# Fitting an antibody to an acidic, aromatic patch

How do you grip a surface that mixes acidic side chains with aromatic rings? Carboxylates are costly to pull out of water unless they find polar partners, while rings and aliphatic groups favor close nonpolar contact. A site on a family I36 peptidase inhibitor from Micromonospora noduli poses both problems along a short helix and its neighboring loops and strands.

Our binder is an antibody Fv, made of VH and VL. Every structure and outcome here is predicted, with no binding measurements involved.

Target sequence: MFMVTPAQATTAYGCAYPGICYYQYHESWVGHDPDARYVDTYYQRLSSSAYDPNYVYNSRNDDGVLLYAAIDGGGSRTFCLFPNQYYRVTGETVYAMDIKDAPNCAY

Starting design: VH: EVQLVQSGAEVKKPGESLRISCKGSGYTFTDHYIEWVRQMPGKGLEWMGDIDPEALLTTYSPSFQGHVTISADKSISTAYLQWSSLKASDTAMYYCARLGPKGKSRFDYWGQGTLVTVSS VL: DIVMTQTPLSLPVTPGEPASISCKSSQSLFRAKTGKNYLTWYLQKPGQSPQLLIYWASKRYSGVPDRFSGSGSGTDFTLKISRVEAEDVGVYYCQNHLHEPPTFGQGTKLEIK

Numbering runs sequentially along each chain, without a standard antibody scheme. In the starting model, VL meets the target around Y25 to S28 and D33 to D35, while VH covers V30 to H32 and reaches Y13 and Y86. Each variant is built from and compared with the parent, the best design so far.

## VH Y33F and VH G103P

Q: Would I regret ordering VH Y33F with G103P?

A: Probably; predicted binding gets far worse. In the parent, VH Y33 in CDR-H1 rests against target V30, and VH G103 in CDR-H3 grazes target E27 and G31. The variant cannot be placed reliably, so its contacts are unknown. Phenylalanine removes a hydroxyl and proline restricts the backbone, but this pair alone cannot separate their effects.

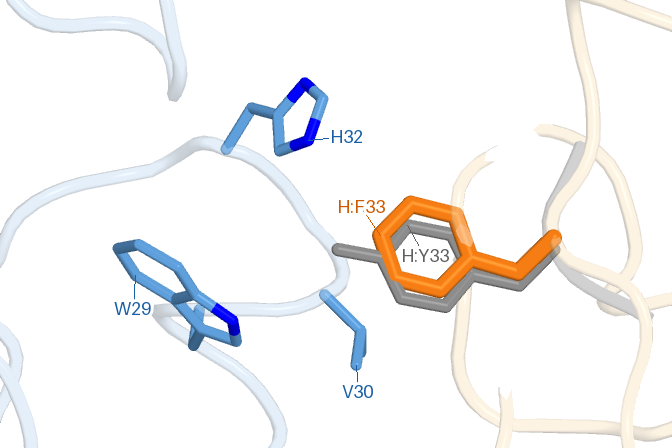
VH Y33F near target W29, V30 and H32, with the old side chain gray, the new one orange and target residues blue. The close-ups each come from a single predicted structure, whose polar contacts are dashed; some don't hold up in repeat predictions, and the text doesn't count them.

## VL R31D and VL L98S

Q: Would VL R31D with L98S compromise the hold on the target?

A: Yes, severely, according to the prediction. VL R31 in CDR-L1 forms salt bridges with target D33 and D35, while VL L98 in CDR-L3 lies against target Y25. No dependable pose emerges. Aspartate plausibly repels the acidic loop, and serine offers the ring little nonpolar surface.

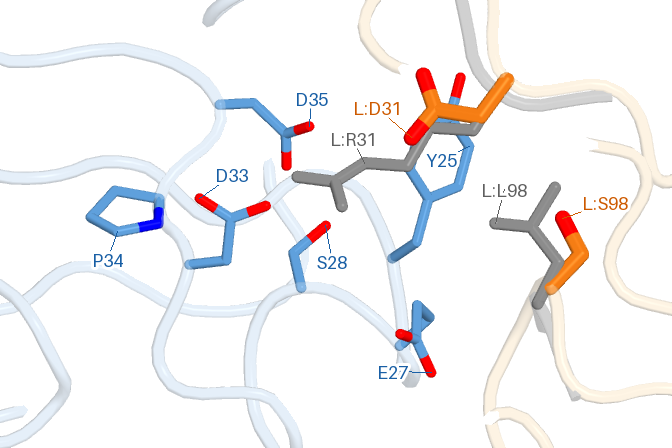
VL R31D and L98S, overlaid on the parent's pose, with target Y25, E27, S28, D33, P34 and D35.

## VH Y33F and VH E54D

Q: What's the call on VH Y33F with E54D: keep, cut or indifferent?

A: Indifferent; computed binding is about flat, and the parent stays. Phenylalanine preserves the contact with target V30, and neither acid at VH 54 in CDR-H2 engages the target steadily. Tolerance of Y33F here suggests that the proline caused the earlier loss.

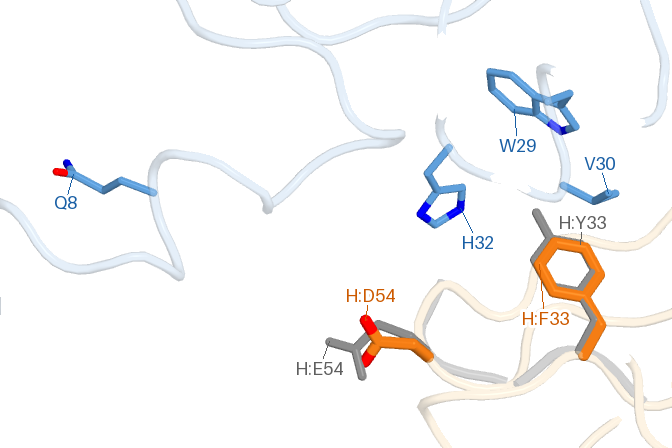
VH Y33F and E54D with target Q8, W29, V30 and H32.

## VH D52K and VL E100S

Q: With VH D52K and VL E100S, is binding tightened or loosened?

A: Greatly loosened, by the look of the model. VL E100 in CDR-L3 touches target H26, hydrogen-bonds to Y55 and pairs with R88. VH D52 in CDR-H2 only brushes target Y13 and H32. The variant's pose is uncertain, but serine cannot supply that salt bridge, and the VH charge reversal may add to the cost.

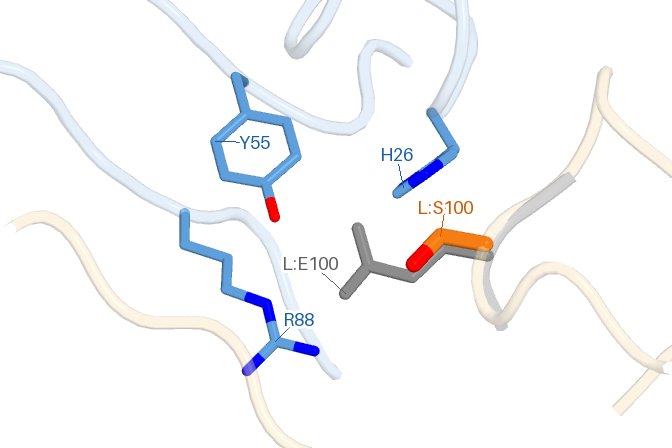
VL E100S, overlaid on the parent's pose, with target H26, Y55 and R88.

## VL K33E and VL T34K

Q: Does VL K33E with T34K strengthen, weaken or preserve binding?

A: Weakens it sharply, by this estimate. In CDR-L1, VL K33 forms a salt bridge with target D33 and a hydrogen bond to the P34 backbone, while VL T34 skims target D33. No trustworthy pose is found. Glutamate would presumably face a like charge, and a lysine next door does not appear to compensate.

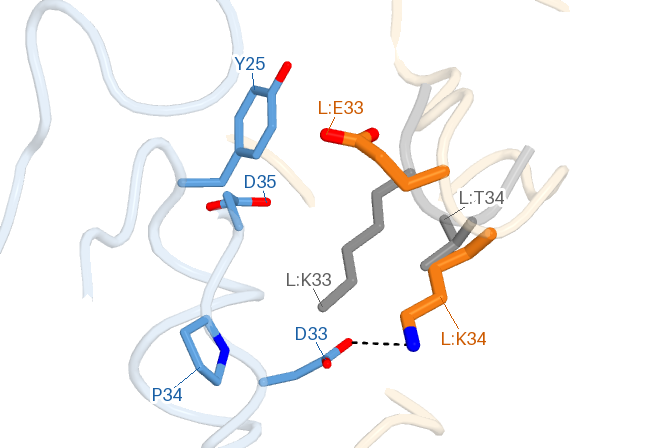
VL K33E and T34K with target Y25, D33, P34 and D35.

## VH Y33I and VL L98V

Q: Is VH Y33I with VL L98V an order I'd regret?

A: Probably; expected binding falls a long way. VH Y33 covers target V30, and VL L98 contacts target Y25 while making backbone hydrogen bonds with H26 and E27. Valine is shorter and branches nearer the backbone, which could disturb that fit. With no reliable pose, neither edit can be singled out.

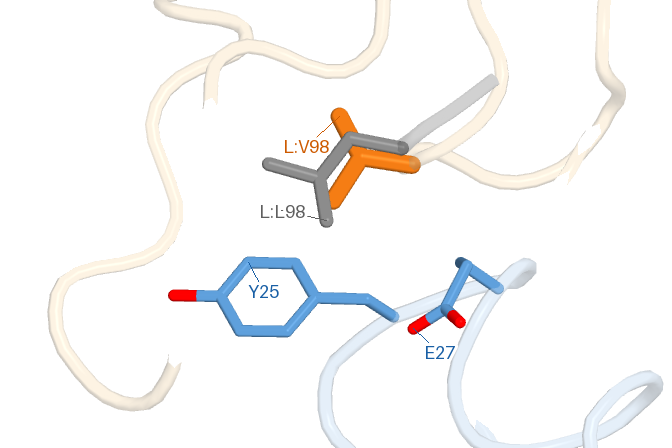
VL L98V with target Y25 and E27.

## VH G103T and VL L98Q

Q: Is VH G103T with VL L98Q likely to compromise the hold?

A: Yes, the modelled hold is far weaker. Threonine adds bulk where VH G103 passes target E27 and G31, and glutamine replaces the leucine beside target Y25 with a polar amide. Either could spoil the fit, though the variant's placement is too uncertain to tell.

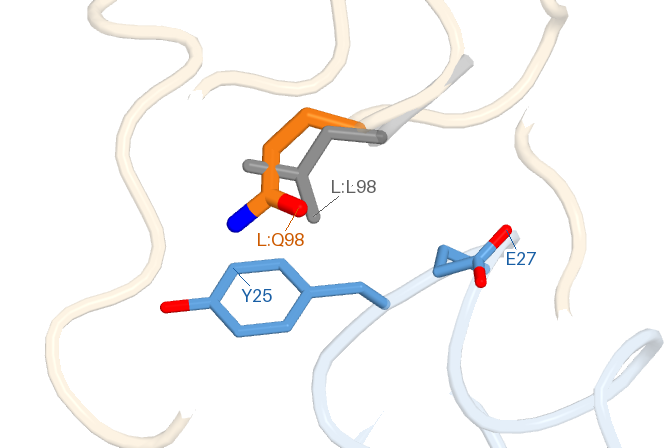
VL L98Q, overlaid on the parent's pose, with target Y25 and E27.

## VH L57S and VL F30L

Q: Keep, cut or indifferent on VH L57S with VL F30L?

A: Keep; predicted binding improves, and this becomes the parent. VH L57 in CDR-H2 lies against target Y13 and Y86, whereas serine retains only Y86. VL position 30 in CDR-L1 has no stable contact before or after. Elsewhere, target Y55 gains a hydrogen bond from VH T59 and packing from VL E100. The smaller side chains may let the interface settle differently, though neither edit is isolated.

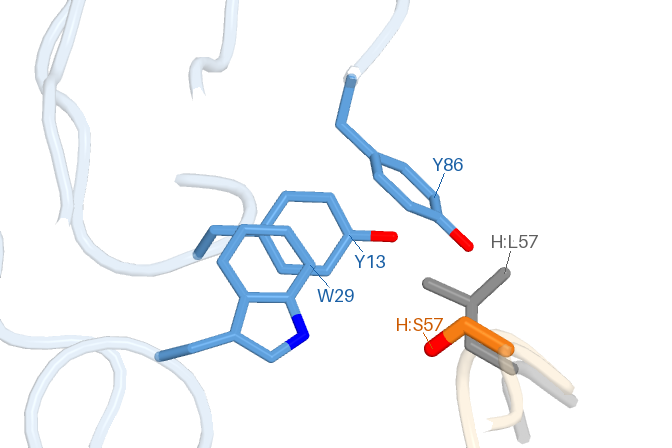
VH L57S with target Y13, W29 and Y86.

## VH Y33I and VH A55Q

Q: Do VH Y33I and A55Q tighten or loosen binding?

A: Loosen it, in the prediction, so neither is carried forward. In this parent, VH Y33 also hydrogen-bonds to target H32; isoleucine keeps only the V30 contact. VH Q55 in CDR-H2 reaches target A12 and Y13, where alanine hardly meets Y13. VH D52 gains a hydrogen bond to target H32, and VH S57 gains one to Y13. Given those gains, the contacts do not readily explain the decline.

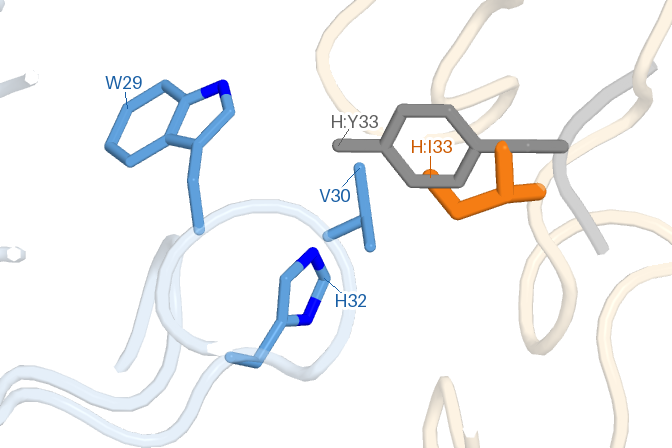
VH Y33I with target W29, V30 and H32.

## VH Y33Q and VL P102G

Q: What's the best estimate for VH Y33Q with VL P102G: stronger, weaker or preserved binding?

A: Much weaker, as computed. Glutamine still meets target V30 but loses the bond to H32. Glycine gives up the contact between VL P102 in CDR-L3 and target H26, and VL E100 stops packing against target Y55. Trading rigid proline for flexible glycine may unsettle that loop.

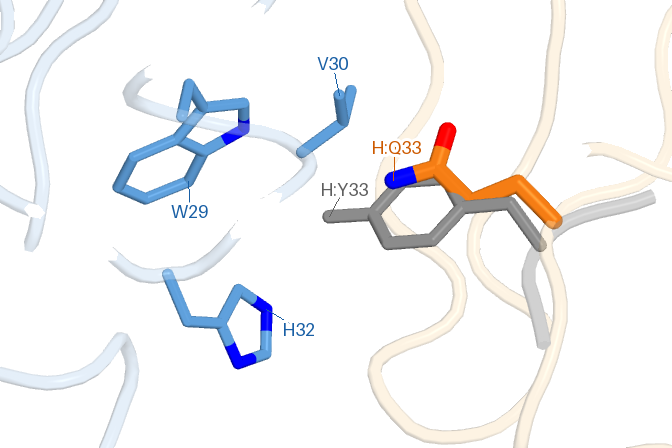
VH Y33Q with target W29, V30 and H32.

## VH G103E and VL R31Y

Q: Would ordering VH G103E with VL R31Y be cause for regret?

A: Probably; predicted binding drops steeply. VL Y31 still lies against target Y25 and hydrogen-bonds to D35, but arginine's salt bridges and its bond to target S28 disappear. VH E103 finds no steady partner. New VH contacts with target Y13, H26 and H32 do not rescue the pair, perhaps because both edits make the binder more negative near an acidic surface.

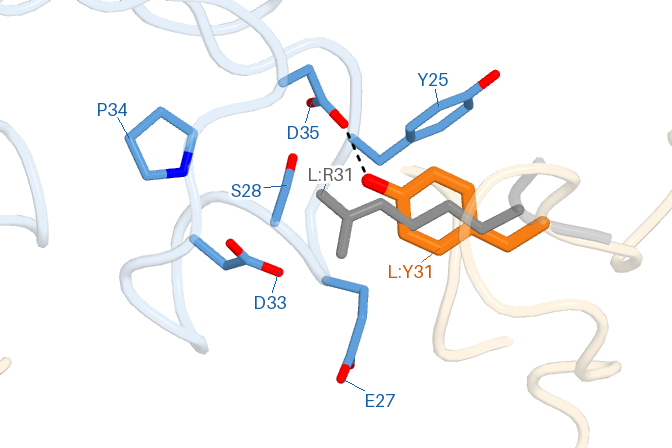
VL R31Y with target Y25, E27, S28, D33, P34 and D35.

## VH Y33I and VL R31K

Q: Would VH Y33I with VL R31K put the hold at risk?

A: Yes, the hold is expected to weaken greatly. Lysine keeps the charge but lacks the flat, branched tip that suits VL R31 to bonding with target S28, D33 and D35 together. Isoleucine also cannot reproduce the bond from VH Y33 to target H32. No convincing pose emerges, so the share of each edit is uncertain.

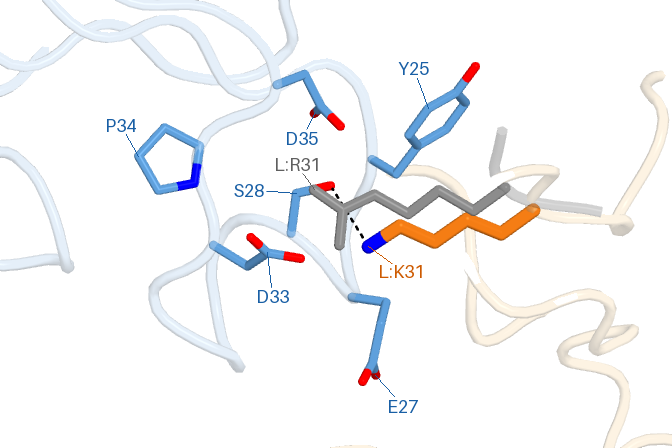
VL R31K with target Y25, E27, S28, D33, P34 and D35.

## VH Y33N and VL E100I

Q: How should we call VH Y33N with VL E100I: keep, cut or indifferent?

A: Cut; modelled binding is far worse. Asparagine scarcely reaches target V30 and drops the bond to H32. Isoleucine keeps target H26 but loses Y55 and the R88 salt bridge, and VL R31 no longer packs against target S28. Both edits look mismatched, with a polar group facing valine and a hydrocarbon facing arginine.

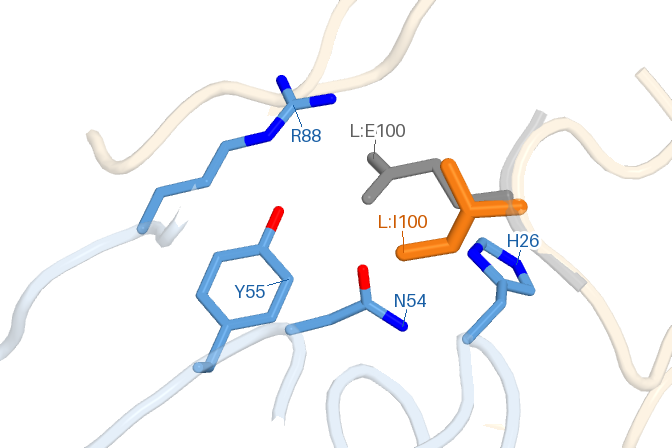
VL E100I with target H26, N54, Y55 and R88.

## VH Y33I and VH R106Y

Q: With VH Y33I and R106Y, does binding tighten or loosen?

A: It tightens, going by the model, and this becomes the parent. Isoleucine keeps target V30, while the hydrogen bond to target H32 passes to VH D52. VH W47 and A55 settle against target H26 and Y13, respectively, though VH T59 loses its bond to target Y55.

Since Y33I fares worse with other partners, R106Y may be what helps. Neither residue at that CDR-H3 position contacts the target steadily, so any benefit is presumably indirect.

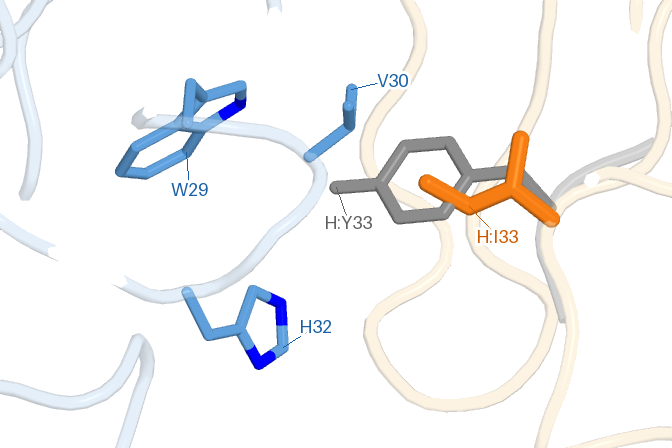
VH Y33I beside target W29, V30 and H32.

## VH L99F and VL Y38L

Q: Would you estimate that VH L99F with VL Y38L strengthens, weakens or preserves binding?

A: Weakens it greatly, by this prediction. VH 99 in CDR-H3 still touches target V30, and VL 38 in CDR-L1 still touches target E27. However, VH K102 loses target G31 and H32, and target E27 loses a hydrogen bond from VL H97 while gaining a salt bridge with VL R31. The altered shapes may displace neighboring loops.

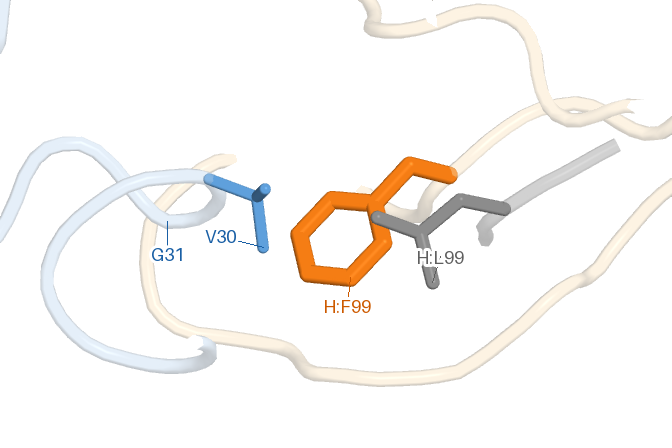
VH L99F with target V30 and G31.

## VH P53T and VH A55Q

Q: Is VH P53T with A55Q something I'd regret ordering?

A: No, predicted binding improves, and both edits are kept. VH Q55 extends alanine's contact with target Y13 to A12, and VH S57 gains a hydrogen bond to Y13. VH 53 has no lasting contact either way, though replacing proline may let CDR-H2 adjust. Q55 makes the same contacts in an earlier, poorer variant, so they alone do not guarantee a gain.

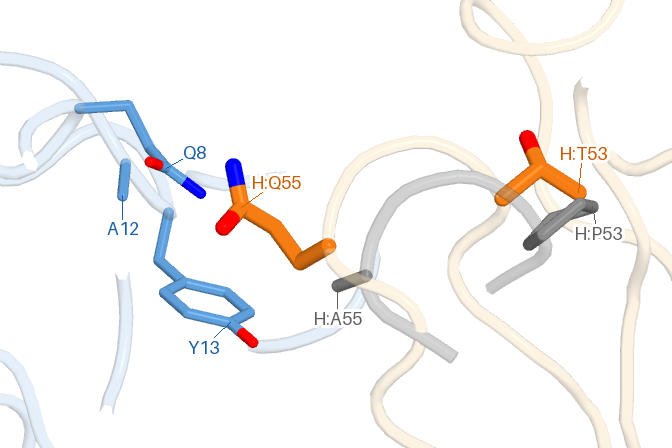
VH A55Q and P53T with target Q8, A12 and Y13.

## The resulting design

The best design overall is: VH: EVQLVQSGAEVKKPGESLRISCKGSGYTFTDHIIEWVRQMPGKGLEWMGDIDTEQLSTTYSPSFQGHVTISADKSISTAYLQWSSLKASDTAMYYCARLGPKGKSYFDYWGQGTLVTVSS VL: DIVMTQTPLSLPVTPGEPASISCKSSQSLLRAKTGKNYLTWYLQKPGQSPQLLIYWASKRYSGVPDRFSGSGSGTDFTLKISRVEAEDVGVYYCQNHLHEPPTFGQGTKLEIK

It carries VH Y33I, P53T, A55Q, L57S and R106Y, plus VL F30L. Its interface is modelled with confidence, and it is predicted to bind far better than the start.

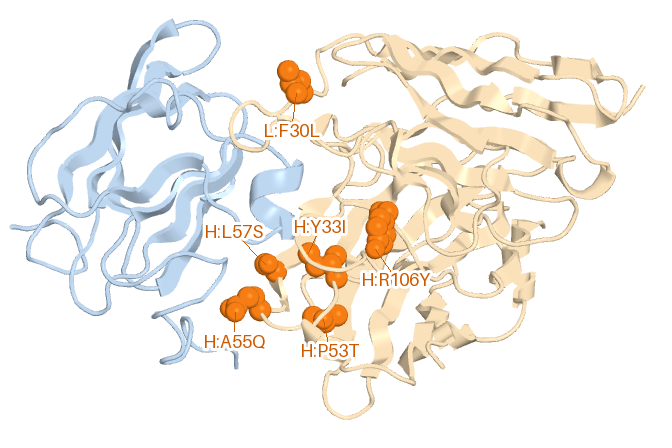
The whole final complex, with the target pale blue, the binder pale orange and side chains that differ from the start as orange spheres.

## What this target wants

The predictions favor complementary charges on VL: arginine at 31 and lysine at 33 for the target's acidic loop, and glutamate at 100 for target Y55 and R88. They also favor keeping VL L98 against target Y25, VL P102 against H26 and VL Y38 against E27.

On VH, they favor nonpolar cover for target V30, from L99 and either an aromatic ring or, in a suitable background, isoleucine at 33. CDR-H2 accommodates polar side chains, with VH D52 bonding to target H32 and VH Q55 and S57 meeting target Y13.

Because the edits come in pairs, these individual preferences remain inferences. Still, the predictions argue against removing or reversing the interface charges, exchanging VL R31 even for lysine, replacing VL L98 or VH G103, or putting a polar amide at VH 33. They favor preserving the VL residues that contact the target and refining VH around them.